# Fitting a minibinder to a MobA-like NTP transferase domain

This site on the MobA-like NTP transferase domain-containing protein posed a mixed chemical problem. A binder had to cover hydrophobic side chains on a helix, supply hydrogen bonds to the backbone of a neighbouring strand, and accommodate charges of both signs nearby.

Target sequence: MNRVTTIVLAAGAGKRLGGPKALLAWPSSTKGGAERPLAIAHAEARLSAESARVLVVVRSSVFHALLAHVQPGIDLVSWSAPDDLGPAGSLAVAAPRIGDADAVIVTPVDVPPARAATVARLLARLEAGASLATPPLAVRPRHLGRGGHPVVLRTEALQRYLEADPPPLRDHLRALGDRCVDEEVDDPGVLHDLNVPVDVIRVLGGPPRFLA

Starting minibinder, 94 residues: MSRRAEEEFDRLFDELQLEAARLHAALEGRRSPEEEEQDAEVIQALRDQFYDDRDAVKRRSARLSEAEQRRLLREAFRRYLRALRAYFRRIAAQ

Computed backbone of the complex, before any changes:
């Protein structure tokens, strides 16, 4: 039985969107349910499906707003450094907290929460390869030939983020070579970005709003 | 660490974070943005220290029974819970 932890990379400022993406108002998956911050929507989607815990890496300026939304299994990893270290730095902050997980899901916050079926397929690919002579260390989704999110990794593949000079995830996956495998998925959502207001309008039917 | 000790840590960590959320909510509207950021830093530091103590128990775990691992985690939890409550109590008294 595999223990899965998710890391949500939510420390971005969201300048082009007009506010921190972590706080973007996101509809409930439950009919009639209250809106929640996008970072929390990611965590809820993962906890309701495969993940035992979710680490949500955020800037300290957003931490208190998200604190009102925590539930068992959500670990808000607050980051107060004045400089933006980027997603690689966020992974380095989160990596010490994943030691007992067998597999880790890594998602940026600036995409819609991944479908449970897509994540299950990525994890199944990682599991199926465990008996190969060269087991995969990472599985990346592809849709129509384009790589997307989330990425699932064996926990040992994230050891690099305990070391100095953490690399961008893309470079790390490239360095894994043939141990990073692609899985074609029938889910265009793996390619969606929420970078500018028109992206939000296309997905949600209205302009971005940010919860406090 | 044993599986039960890991589960104990997770449960205690969740308890600490939920108490932080409760104490923070009790001050809603009373803190400037700068003060809220400082409060977040204190909460995060206590949680980081709790993770450090969990790692220390993990490093010793081959020499500890499951019950002793869990006891050490509970002792650490109580220290950090008291520190968390003391911090917010001092603010509320101002």
């Amino acid at each position: 039985m595999n223990r899965v932890t998710t890391i949500v990379l939510a420390a971005g400022a969201g300048k082009r969107l007009g506010g921190p993406k972590a706080l973007l108002a996101w509809p409930s998956s439950t009919k009639g349910g209250a809106e929640r911050p996008l970072a929390i929507a990611h965590a809820e989607a993962r906890l309701s499906a495969e993940s035992a815990r979710v680490l949500v890496v955020v800037r300290s300026s957003v931490f208190h707003a998200l604190l009102a939304h925590v539930q068992p299994g959500i670990d808000l990893v607050s980051w107060s450094a004045p400089d933006d270290l980027g997603p690689a730095g966020s992974l380095a902050v989160a990596a010490p907290r994943i030691g007992d997980a067998d597999a880790v899901i890594v998602t940026p916050v600036d995409v819609p929460p991944a479908r449970a079926a897509t994540v299950a397929r990525l994890l199944a690919r990682l599991e199926a390869g465990a008996s190969l002579a060269t087991p995969p260390l990472a599985v990346r989704p592809r849709h129509l030939g384009r790589g997307g999110h989330p990425v699932v990794l064996r926990t040992e593949a994230l050891q690099r983020y305990l070391e100095a000079d953490p690399p961008p995830l893309r470079d790390h996956l490239r360095a894994l070579g043939d141990r990073c495998v692609d899985e074609e998925v029938d889910d265009p959502g793996v390619l969606h970005d929420l970078n500018v207001p028109v992206d939000v309008i296309r997905v949600l039917g209205g302009p971005p709003r940010f919860l406090a | 660490m044993s599986r039960r000790a890991e589960e104990e840590f997770d449960r205690l960590f969740d308890e600490l974070q939920l108490e932080a959320a409760r104490l923070h909510a009790a001050l809603e509207g009373r803190r400037s943005p700068e003060e809220e950021e400082q409060d977040a830093e204190v909460i995060q530091a206590l949680r980081d220290q709790f993770y450090d103590d969990r790692d220390a128990v993990k490093r010793r775990s081959a020499r500890l029974s499951e019950a002793e691992q869990r006891r050490l985690l509970r002792e650490a939890f109580r220290r950090y819970l008291r520190a968390l409550r003391a911090y917010f109590r001092r603010i509320a008294a101002q």

The binder's first two helices lay across target F63, H64 and L67 on the helix and target I74 to S78 on the strand. Nothing was measured in a lab: both the structures and the effects of edits came from computer prediction. Each round modified the best design so far, the incumbent. Below, residues belong to the binder unless marked as the target's.

## The target's helix and adjoining strand

In round 1, the binder with D10N/H24T/E36Q was predicted to outbind the starting design. On helix 1, N10 still touched target R53 but gave up the salt bridges to target R3 and R53, while T24 kept target H64 and lost target L67. On helix 2, Q36 rested against target H64 without the former hydrogen bond. These losses did not explain the gain, and no edit could be credited alone. All three were carried forward.

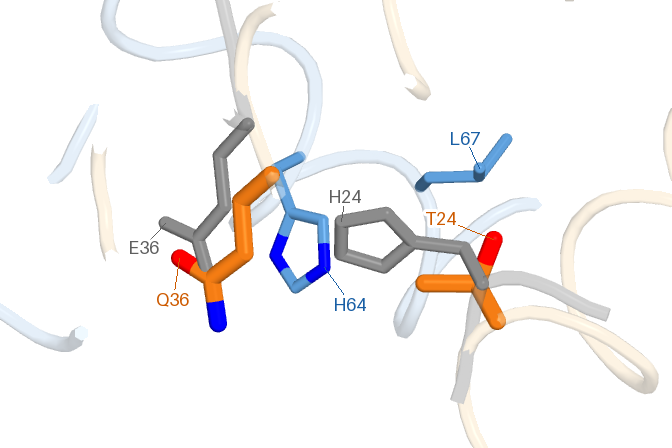
H24T and E36Q beside target H64 and L67, with old side chains gray, new ones orange and target residues blue. Here and below, any dashes link polar atoms that lie close in one sampled model; the discussion ignores those that don't recur across predictions.

Round 2 tried A21I/Q44Y/R47D, and my reading of the prediction was that it weakened binding severely. The binder could no longer be placed reliably. R47 had paired with target D75 and hydrogen-bonded to the backbone of target L76, so aspartate plausibly replaced attraction with repulsion. Added bulk at 21 and 44 may also have hurt.

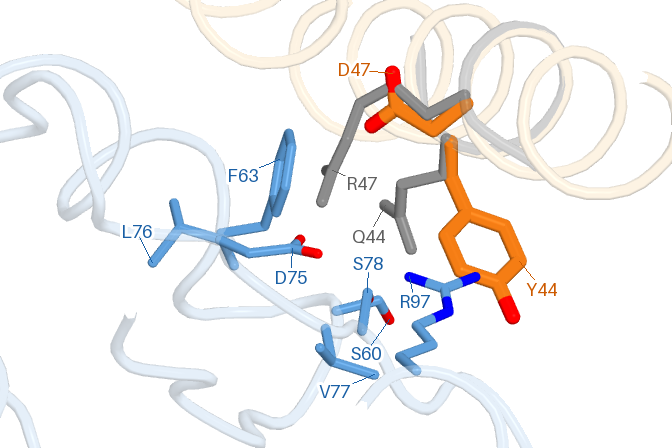
Q44Y and R47D laid onto the earlier pose, near target F63, D75, L76 and S78.

Round 3's Q44T was expected to leave the binder just as able to bind. Glutamine had touched target F63 and hydrogen-bonded to target S78, whereas the shorter threonine merely leaned on the latter. Those extra contacts seemed dispensable, but with no gain, Q44 stayed.

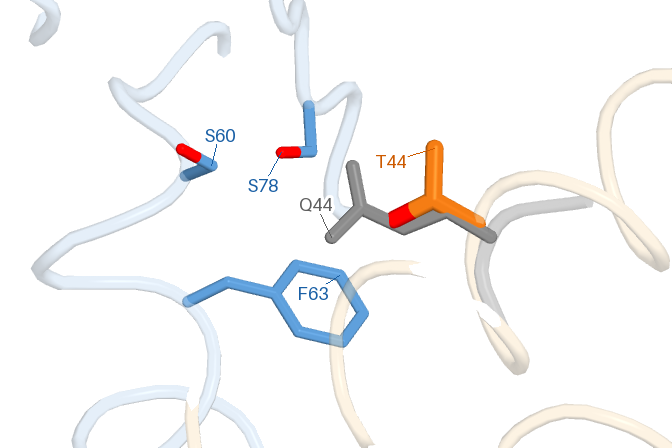
Q44T with target S60, F63 and S78.

Round 4 assessed T24N, whose modelled binding was on par with the incumbent's. Asparagine added a hydrogen bond to target H64 and reached target L67. Such a bond may only repay the cost of stripping water from its partners. T24 was retained.

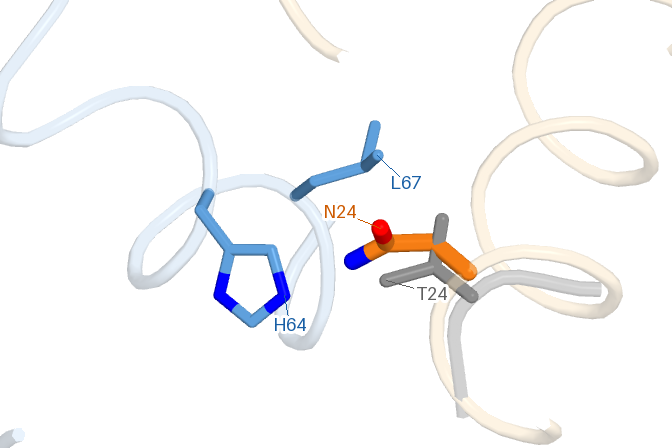
T24N with target H64 and L67.

For A21G in round 5, the model indicated impaired binding. Alanine's methyl group had sat against target L67, which glycine hardly reached. Lost hydrophobic contact and glycine's poor helix propensity were both plausible causes.

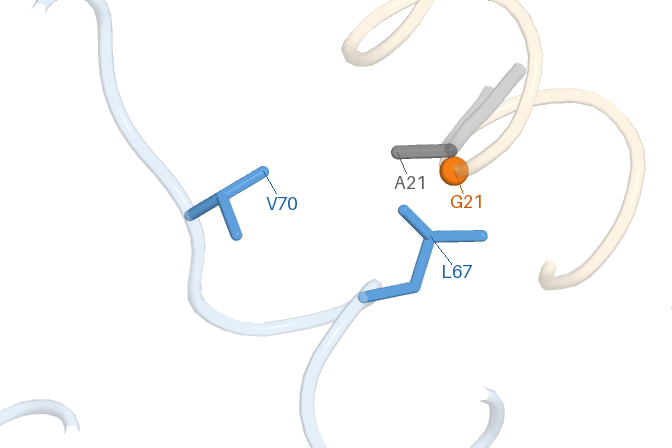
A21G near target L67 and V70.

## Along helix 1, and the scaffold behind it

In round 6, the binder with F13I was predicted to outbind the incumbent. Phenylalanine had pressed against target D75, while isoleucine only grazed target R53. Removing a greasy ring from beside a carboxylate may have helped the helices settle: Q17 and T24 gained contact with target L67, and E37 with target S61. R47, however, lost target F63 and its hydrogen bond to target L76. I13 was carried forward.

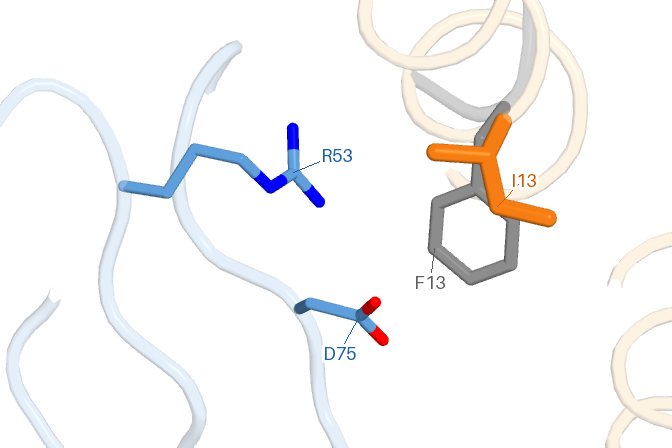
F13I near target R53 and D75.

Round 7 brought A76G, which, going by the prediction, left binding unchanged. Neither residue at this helix 3 position made lasting contact with the target. Q44 picked up target V77 to no evident benefit, and the edit was dropped.

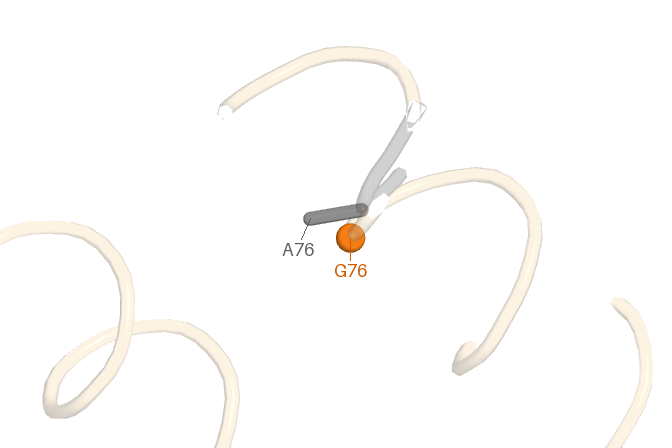
A76G, with no target residue close enough to draw.

Round 8's A21L was expected to leave the binder less able to bind. Leucine kept target L67 and added target A68, but L18 lost target V70. Together with the glycine result, this suggested a space sized for alanine, where extra bulk disturbed neighbouring packing.

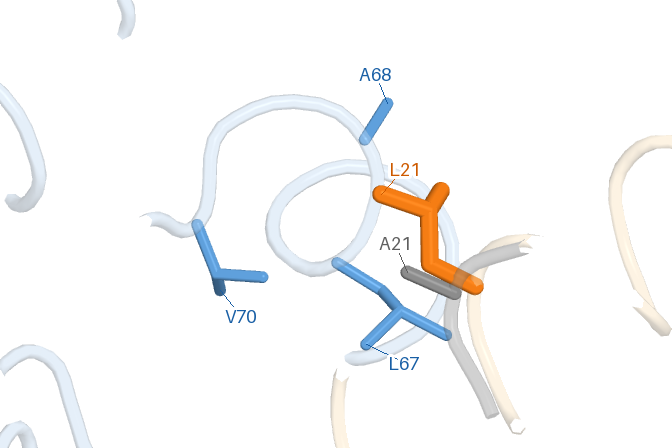
A21L with target L67, A68 and V70.

Round 9 assessed E6Q, and computed binding was level with the incumbent's. Glutamine stayed against target D100 and removed a close pairing of negative charges, but E7 lost its salt bridge to target R3. The effects may have cancelled or both been small. E6 stayed.

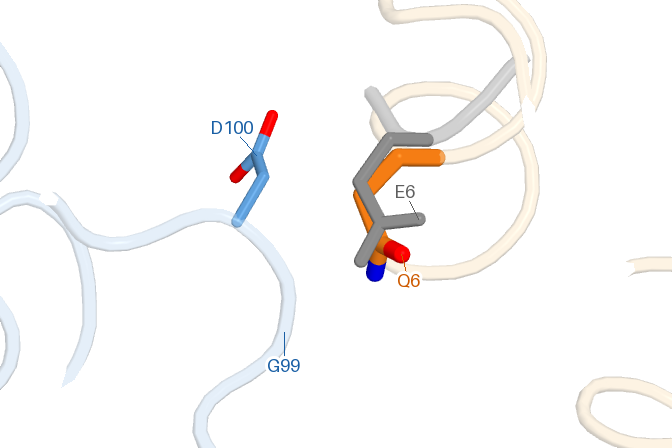
E6Q beside target G99 and D100.

## The centre of the interface and its charged rim

For Q17F/E37S/A40M in round 10, the model indicated greatly impaired binding, with no dependable bound arrangement. Q17 had hydrogen-bonded to the backbone of target I74 and L76, which a phenyl ring cannot do. That was my main suspect, although methionine could have crowded target F63 where A40 had fitted, and serine might have fallen short of target S61.

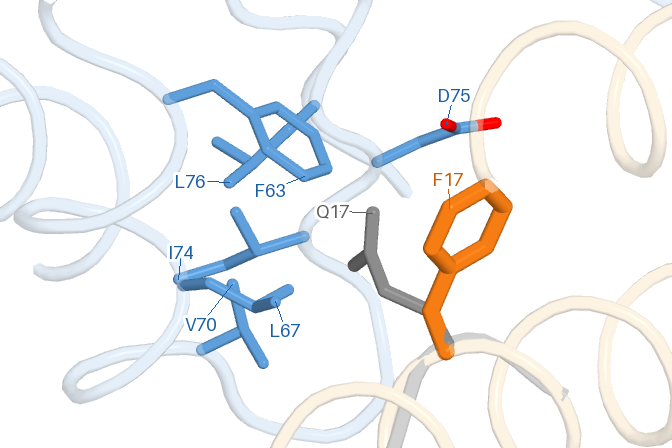
Q17F laid onto the earlier pose, near target L67, V70, I74 and L76.

In round 11, the binder with E7T was predicted to match the incumbent. Threonine lost the salt bridge to target R3 and found no steady replacement. That ion pair apparently contributed little, as is common where water competes. E7 stayed.

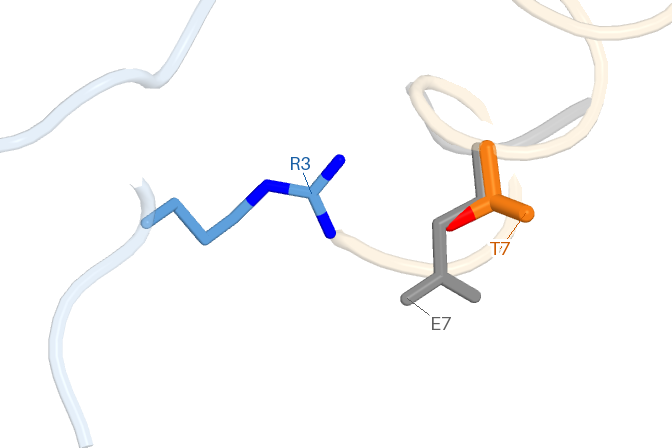
E7T near target R3.

Round 12 tried R3M/I43L/R54Y, and I took the prediction to mean weaker binding. M3 removed a positive charge beside target R3 but scarcely touched it, L43 kept contact with target F63, and Y54 settled on target G99, which arginine had only brushed. Q44 moved its hydrogen bond from the backbone of target L76 to that of target S78. Nothing here clearly explained the decline.

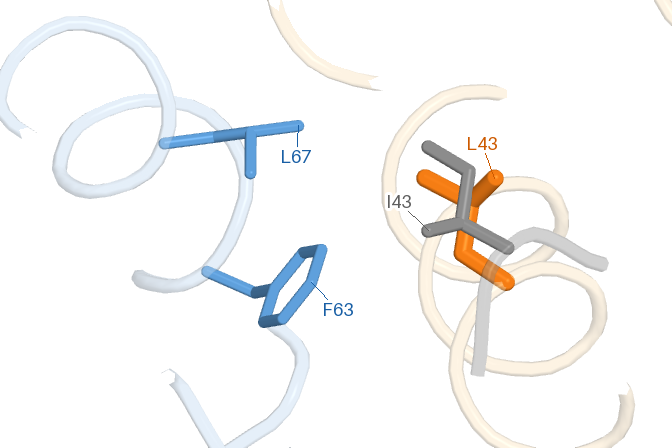
I43L with target F63 and L67.

Round 13's I43L alone was expected to leave the binder equally able to bind. Either isomer covered target F63. Elsewhere, gains such as an E41 hydrogen bond to target S80 came with losses such as Q44's bond to target L76. The previous decline therefore probably involved R3M, R54Y or the combination. I43 stayed.

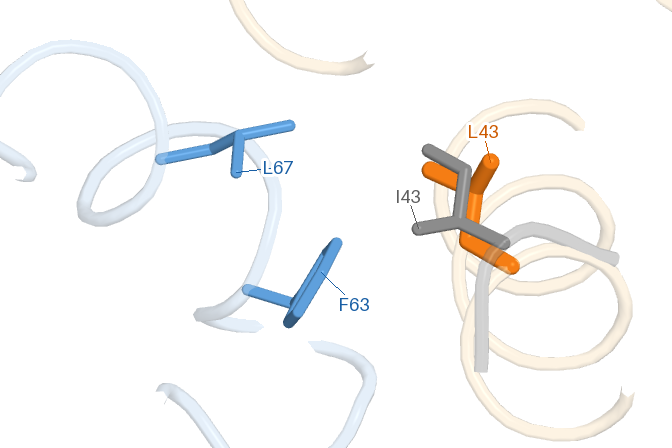
I43L beside target F63 and L67.

## The strand backbone and surrounding charges

Round 14 assessed Q44E, whose predicted binding was far weaker than the incumbent's. No reliable complex emerged. Glutamine had hydrogen-bonded to the backbone of target L76; glutamate has nearly the same shape but cannot donate such a bond. Since threonine had been tolerated without one, the likelier problem was a negative charge near backbone carbonyls and target F63.

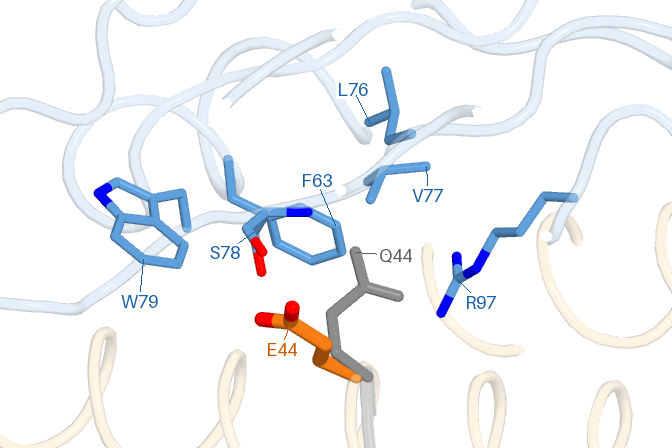
Q44E laid onto the earlier pose, near target F63, L76, V77 and S78.

For A21D/E41N/R54S in round 15, the model indicated sharply impaired binding and could not position the binder with confidence. E41 and R54 had only skimmed the target, whereas A21 had rested on target L67. A carboxylate against that leucine seemed the likeliest cause, though it was not tested alone.

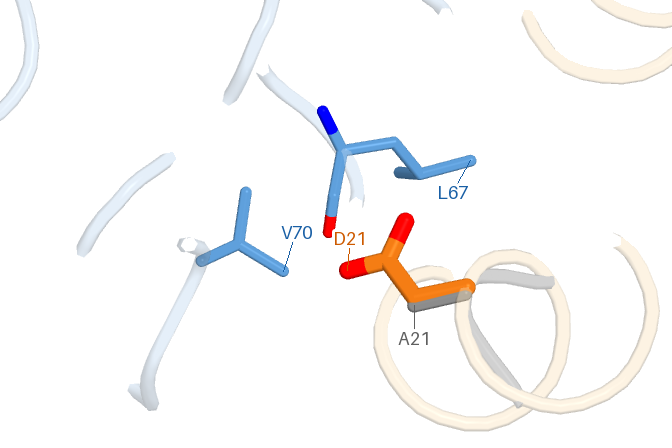
A21D laid onto the earlier pose, near target L67 and V70.

In round 16, the binder with E7Y/D14I/Q36L was predicted to underperform the incumbent by a wide margin. I14 touched target G73 and D75 but lacked aspartate's salt bridge to target R53 and hydrogen bond to the backbone of target G73. Y7 lost target R3, while L36 stayed on target H64 and added a backbone hydrogen bond. Because E7's bridge had seemed expendable, I suspected D14I most.

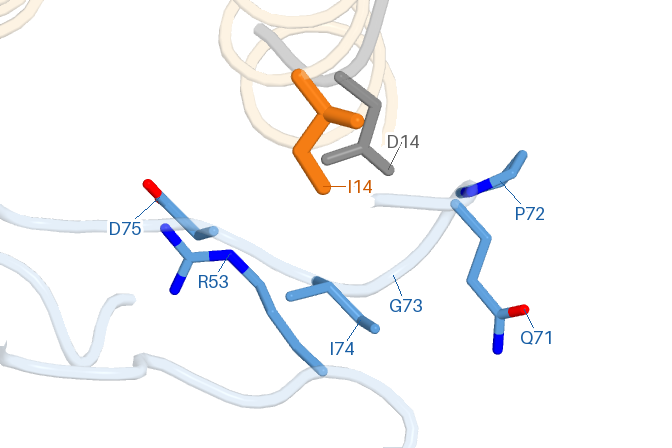
D14I among target R53, P72, G73 and D75.

Round 17 tried R47K, and my reading of the prediction was that it strengthened binding. Lysine kept the salt bridge to target D75 and restored the hydrogen bond to the backbone of target L76. Q44 shifted its own bond from there to target S78 and gained target V77, while L18 lost target V70. The compact ammonium group may have suited this spot better than arginine's broad guanidinium. K47 was kept.

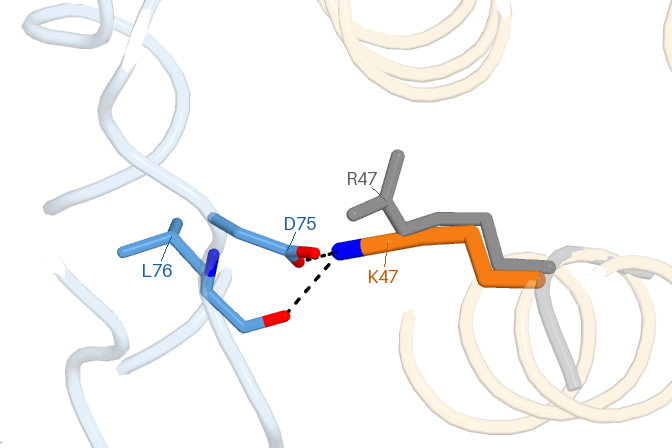
R47K with target D75 and L76.

## The interface as a whole

The best design carried D10N/F13I/H24T/E36Q/R47K. It was predicted to bind far better than the start, with a confidently modelled interface.

Final sequence: MSRRAEEEFNRLIDELQLEAARLTAALEGRRSPEEQEQDAEVIQALKDQFYDDRDAVKRRSARLSEAEQRRLLREAFRRYLRALRAYFRRIAAQ

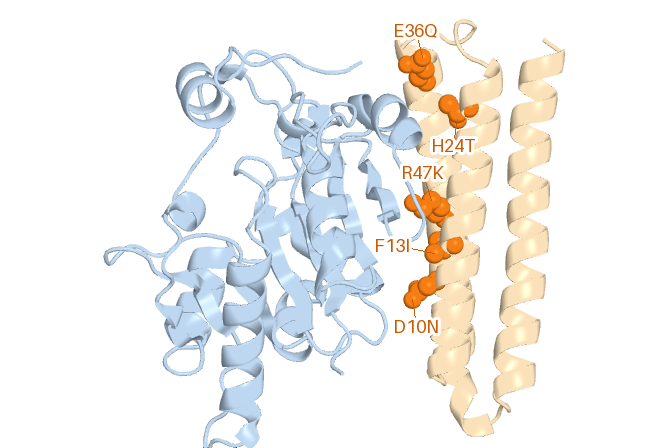
The final complex, with the target pale blue, the binder pale orange and side chains that differ from the start as orange spheres.

Along the target's strand, the predictions favored polar partners: Q17 for the backbone of target I74 and L76, a neutral glutamine or threonine at 44, and lysine at 47 for target D75 and L76. D14 paired with target R53 alongside them. D48 and Y51 engaged target R97 and D75 respectively, but were never varied.

Against the target's helix, they favored modest hydrophobic groups: alanine at 21 on target L67, and isoleucine or leucine at 43 on target F63. At 13, near target D75, isoleucine was preferred to phenylalanine, while the charges at 6 and 7 mattered little.

The clearest things to avoid were glutamate at 44 and either glycine or leucine at 21. On the weaker evidence of combined edits, the predictions also disfavored acids at 21 or 47 and hydrophobic replacements for D14 or Q17.